The target is an antibiotic biosynthesis monooxygenase from Clostridia: MIKIVAKNYVKADKVNDYIELAKKLVKATNDKDAGCLHYQLYQDATDPQVLTFLEEWESDEHLKQHMEAEHFKEMVPALSEFQEKPGELNIYQVVK

The starting binder is an antibody Fv: VH: EVQLVESGAEVKKPGSSVKVSCKASGDIIRNLVLSWVRQAPGQGLEWMGGILVLIDLKNYAQKFQGRVTITADESTSTAYMELSSLRSEDTAVYYCARIYLHNSGIPIFAFGLDVWGQGTTVTVSS VL: QSALTQPASVSGSLGQSVTISCTGSSSDVGRIKYVSWYQQHPGKAPNLMIYDTTRQSGVSNRFSGSKSGNTASLTISGLQAEDEADYYCSSSAGKEGGVFGGGTKLTVL

Numbering is sequential along each chain. Binder residues carry the prefix VH or VL, and all others belong to the target.

At the start, CDR-H1 and CDR-H2 meet the target's helical residues between D60 and M67, while CDR-H3 reaches strand residues A6, N8, L89 and I91. The light chain covers S80, E81 and the loop around P86. All structures and outcomes are computed predictions, and none has been tested experimentally.

## Mutant 1

The edits are VH L101→K, VL R31→Y and VL Y34→F. Beforehand, the leucine rests on L89 and I91, the arginine pairs with E81, and the tyrosine lies against K85 and P86. With these edits, the binder is predicted to grip the target better, and it becomes the incumbent, the base for further edits.

VL F34 adds contact with Q83 and VL Y31 hydrogen-bonds to E81, while VH K101 has no stable partner and VH N103 loses its bond to N8. The gain may come from the light chain, although no edit is isolated.

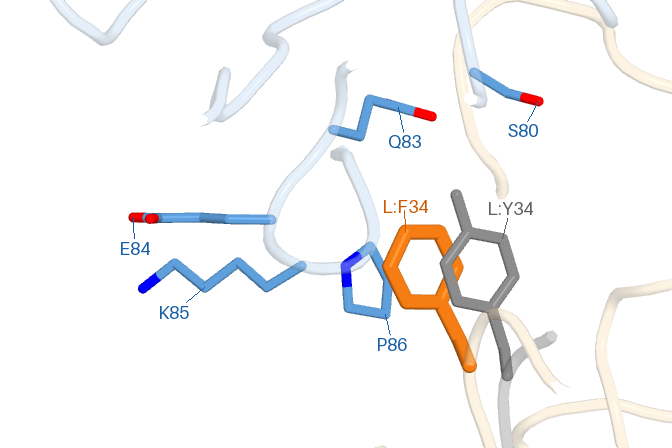
VL Y34→F beside S80 and Q83 to P86, with the old side chain gray, the new one orange and target residues blue. Each close-up shows one of several predicted models, with close polar atoms joined by dashes; the text follows the consensus of the predictions, so the two can differ.

## Mutant 2

VH R30→F replaces the CDR-H1 arginine that forms a salt bridge with D60. The edit is expected to make a looser binder than the incumbent and is dropped. The phenylalanine finds no lasting contact, so the lost charge pair is the likely cost.

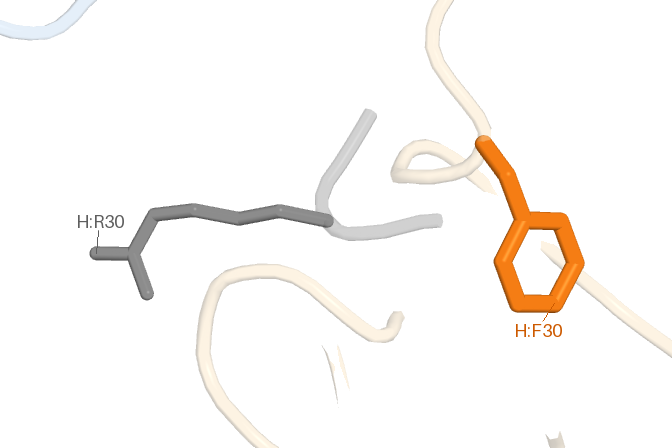
VH R30→F in overlay, with no target residue close enough to draw.

## Mutant 3

VH F111→I and VL F34→M replace two rings that sit against P86, the second also touching Q83 and K85. Judged against the incumbent, the pair confers greatly diminished predicted binding and is discarded. The complex cannot be placed reliably. Aromatic faces suit proline rings, and removing both may leave this loop poorly held.

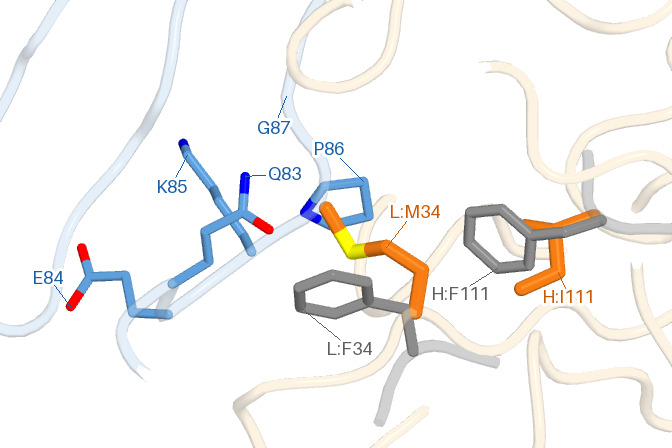
VL F34→M and VH F111→I, laid onto the earlier pose beside Q83 to G87.

## Mutant 4

VH I55→Y alters a residue nestled against D60, L63 and K64, and VL Y31→H alters a hydrogen-bond partner of E81. This variant, set against the incumbent, is a much weaker binder in the prediction and is not kept. Its contacts are uncertain. Tyrosine may be too bulky against the helix, but the histidine could also contribute.

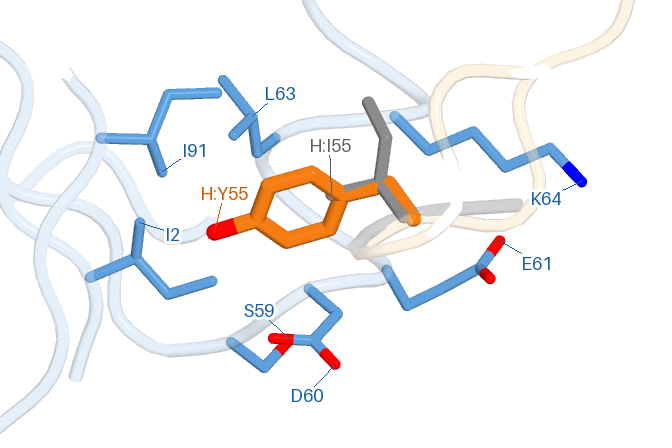
VH I55→Y, laid onto the earlier pose near D60, L63 and K64.

## Mutant 5

The edits are VH I28→L, VL K33→F and VL D52→R. The isoleucine has no regular contact, the lysine engages S80 and E81, and the aspartate lies on P86. With all three, the modelled grip is far worse, and the incumbent stays. No dependable pose emerges. Losing the lysine's polar bonds or crowding P86 with arginine could each be responsible.

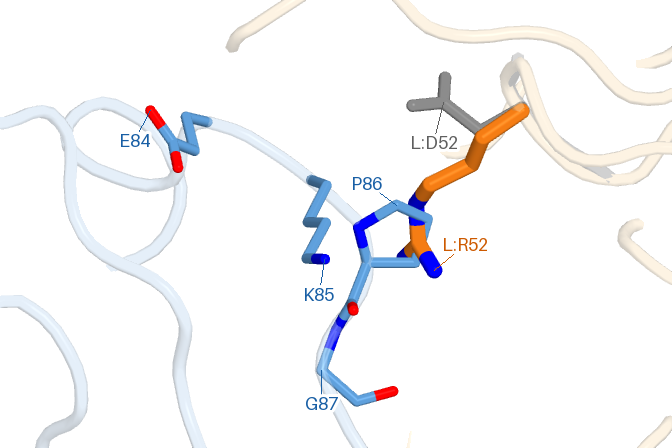
VL D52→R, laid onto the earlier pose beside E84 to G87.

## Mutant 6

This mutant combines VH I55→H, VH D56→N and VH S104→E. The isoleucine rests on the helix, the aspartate has a backbone hydrogen bond with K64, and the serine grazes A6, N8, V76 and L89. The edits are expected to make a far looser binder and are rejected. The geometry is unresolved, but histidine may suit the helix poorly, and glutamate may not fit the serine's space.

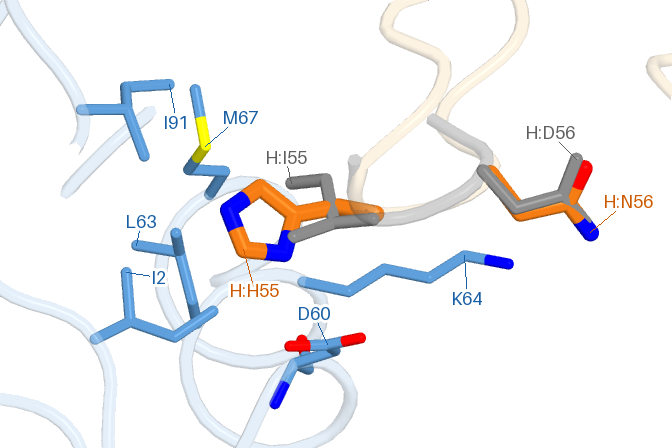
VH I55→H and VH D56→N, laid onto the earlier pose near D60, L63, K64 and M67.

## Mutant 7

VH N103→D changes a residue that brushes G87 and L89, and VL F34→Y restores a hydroxyl to the ring touching Q83, K85 and P86. Judged against the incumbent, they confer diminished computed binding and are dropped.

VL Y34 bonds to the K85 backbone but leaves Q83, and VH D103 only skims Q83 and G87. VL K33 trades its E81 salt bridge for a bond to the S80 backbone. The new bonds apparently do not repay the losses.

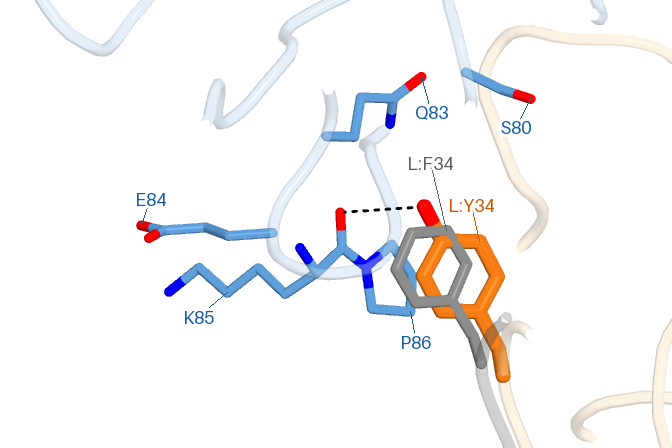
VL F34→Y beside S80 and Q83 to P86.

## Mutant 8

VH K101→Y replaces a CDR-H3 lysine with no stable target contact. The variant is a weaker predicted binder than the incumbent and is set aside. The tyrosine scarcely reaches L89, and VL K33 no longer presses on S80. These small shifts do not clearly explain the result.

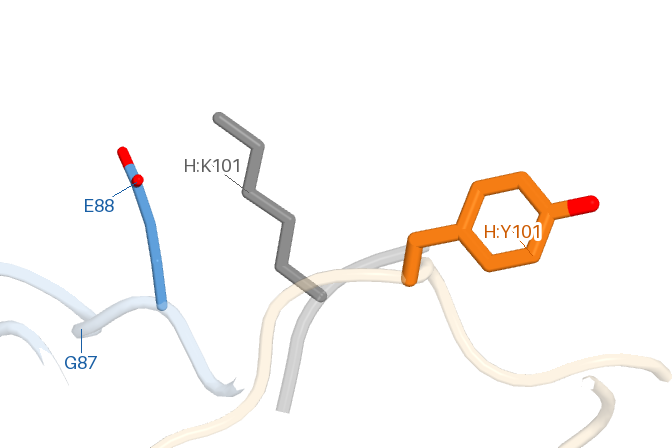
VH K101→Y near G87 and E88.

## Mutant 9

VH H102→L changes a residue whose backbone hydrogen-bonds to that of L89. With leucine, the binder is predicted to grip better and becomes the incumbent. The backbone bond survives and the side chain now lies against L89, although VL K33 loses its packing with S80. Added hydrophobic contact on the strand probably accounts for the gain.

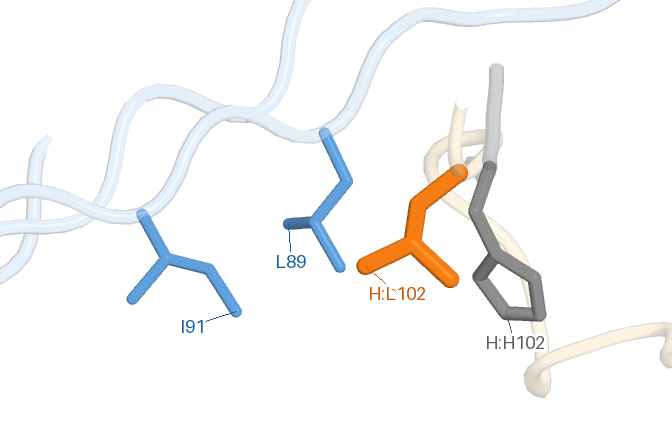
VH H102→L beside L89 and I91.

## Mutant 10

VH L102→Y replaces that leucine on L89, and VH N103→H changes a residue lightly touching P86 to L89. The pair is expected to loosen binding and is not retained.

The tyrosine contacts L89 and I91 and the histidine meets P86, but the backbone bond to L89 disappears, as does a bond from VH S104 to Q83. The larger rings may shift CDR-H3 out of register with the strand.

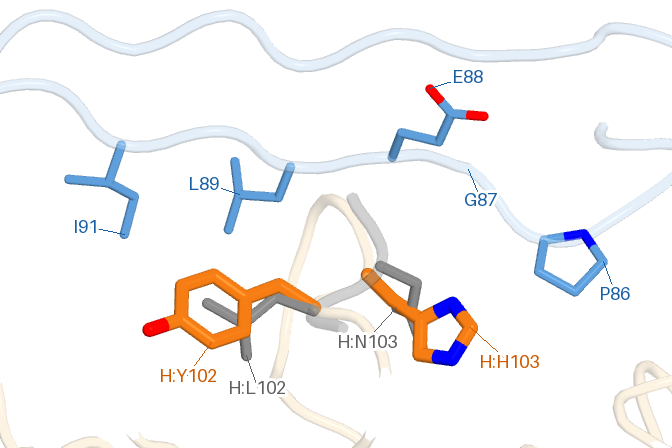
VH L102→Y and VH N103→H beside P86 to L89 and I91.

## Mutant 11

VH P107→N removes a proline resting on M67, and VL K33→N removes a lysine that hydrogen-bonds to S80 and pairs with E81. Judged against the incumbent, the edits confer improved predicted binding, and both are carried forward.

VL N33 bonds to K11 and the Q83 backbone, while VH N107 has no persistent contact. VH L102 extends to I91 and VL Y31 settles against E81, though VH S104 loses its Q83 bond. Either edit may help reseat the interface.

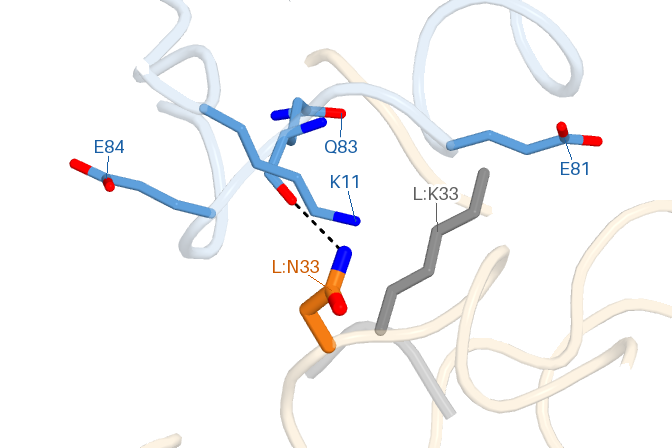
VL K33→N in overlay with K11, E81, Q83 and E84.

## Mutant 12

The edits are VH N103→D, VH S104→G and VH G105→K. The serine fits against A6 and G87 and bonds to N8 and the K7 backbone, while its neighbours make only glancing contacts. Set against the incumbent, the variant is a much weaker binder in the model and is discarded.

None of the new residues makes firm contact, and packing is lost between VH L57 and E68 and between VH L102 and I91. Removal of the serine's bonds is one plausible cause.

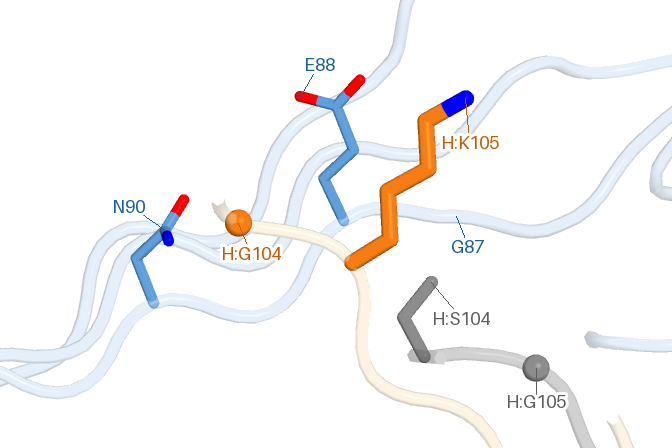
VH S104→G and VH G105→K in overlay with G87, E88 and N90.

## Mutant 13

VL G30→P changes a CDR-L1 glycine that just reaches E81. With proline, the predicted grip is about the same, so the incumbent stays. The proline makes no sustained contact, suggesting a peripheral position.

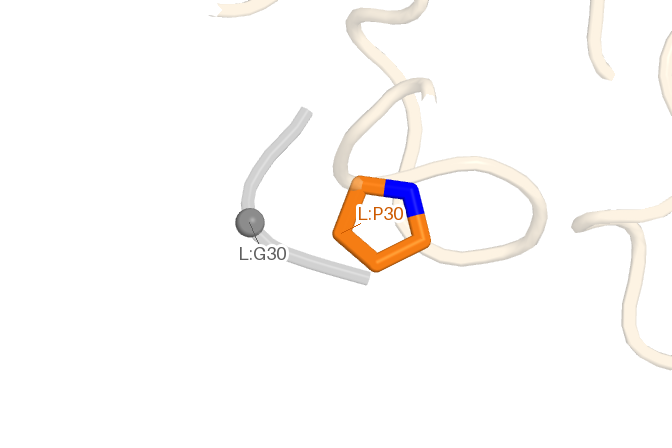
VL G30→P in overlay, with no target residue near enough to show.

## Mutant 14

The edits are VH L52→I, VH L54→F and VL Y31→R. The first leucine grazes I91, the second sits firmly on it, and the tyrosine lies against E81. Together they are expected to make a looser binder and are dropped.

VH I52 and VL R31 keep similar contacts, but VH F54 meets Q93 instead of I91, and VL N33 loses its bond to K11. The ring may fit poorly over I91.

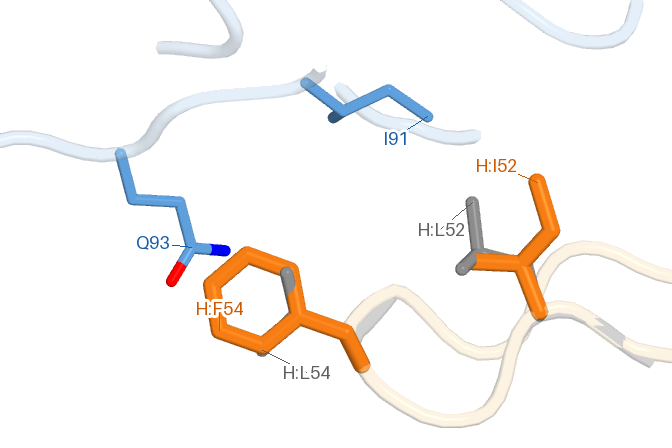
VH L54→F and VH L52→I in overlay with I91 and Q93.

## Mutant 15

VH L52→D puts a charge where leucine grazes I91, and VH S104→G removes the serine bonded to K7 and N8. Judged against the incumbent, they confer sharply diminished computed binding and are rejected. No trustworthy pose results. Both mutants with VH G104 fare badly, which implicates the serine, though aspartate beside hydrophobic I91 may also be costly.

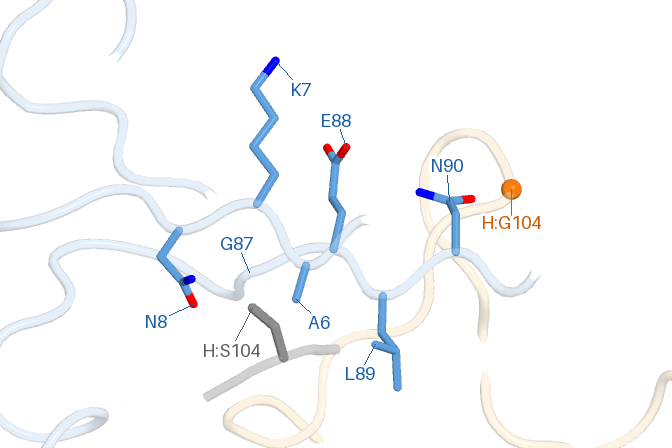
VH S104→G, laid onto the earlier pose among A6 to N8 and G87 to N90.

## Mutant 16

The edits are VH I106→G, VH F111→L and VL Y31→R. The isoleucine brushes S80, the phenylalanine rests on P86, and the tyrosine on E81. The variant is predicted to be an equivalent binder, and the incumbent stands.

VH G106 skims F72 and V76, VH L111 hardly reaches P86, and VL R31 has no stable partner. VL N33 switches from K11 and Q83 to S80. The retained VL F34 may make the lost ring at P86 tolerable.

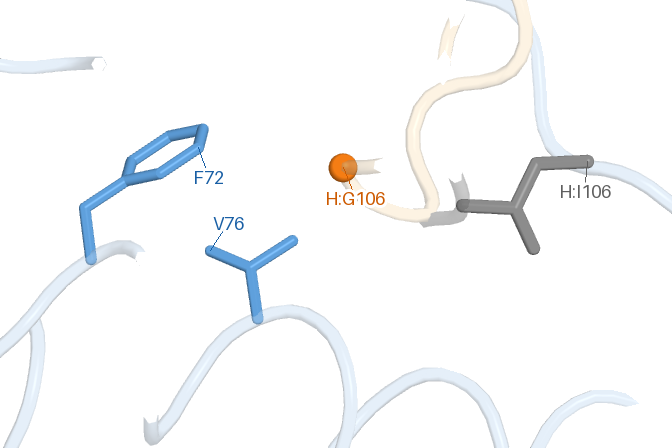
VH I106→G in overlay with F72 and V76.

## The resulting design

Mutant 11 is the best overall, with far better predicted binding than the start: VH: EVQLVESGAEVKKPGSSVKVSCKASGDIIRNLVLSWVRQAPGQGLEWMGGILVLIDLKNYAQKFQGRVTITADESTSTAYMELSSLRSEDTAVYYCARIYKLNSGINIFAFGLDVWGQGTTVTVSS VL: QSALTQPASVSGSLGQSVTISCTGSSSDVGYINFVSWYQQHPGKAPNLMIYDTTRQSGVSNRFSGSKSGNTASLTISGLQAEDEADYYCSSSAGKEGGVFGGGTKLTVL

It carries VH L101→K, VH H102→L, VH P107→N, VL R31→Y, VL K33→N and VL Y34→F, and its interface is modelled with confidence.

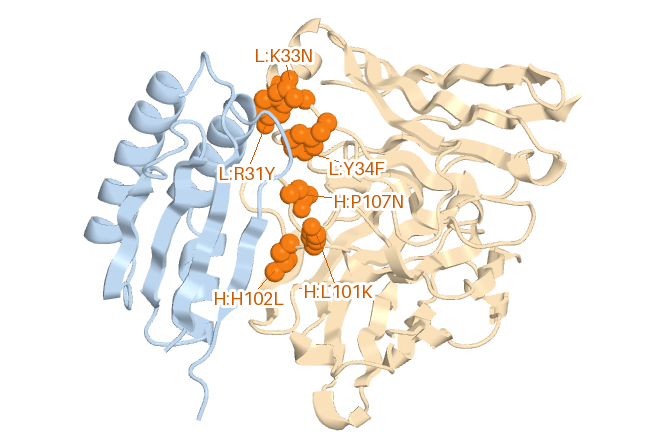
The final complex, with the target pale blue, the binder pale orange and side chains that differ from the start as orange spheres.

On the target's strands, the predictions favor leucine at VH 102, which covers L89 and I91 while keeping its backbone bond, and another at VH 54 over I91. They also favor a small hydrogen-bonding serine at VH 104 for K7 and N8. On the helix, they favor a positive charge at VH 30 for D60, a compact aliphatic residue at VH 55, and retaining VH D56 opposite K64. Around the P86 loop, they favor phenylalanine at VL 34, supported by VH F111, and asparagine at VL 33 for K11 and Q83.

They disfavor rings at VH 30, VH 54, VH 55 and VH 101, glycine or glutamate at VH 104, and losing the rings at VL 34 and VH 111 together. Only the preferences at VH 30, VH 101 and VH 102 rest on single edits, and the rest are inferred from combinations.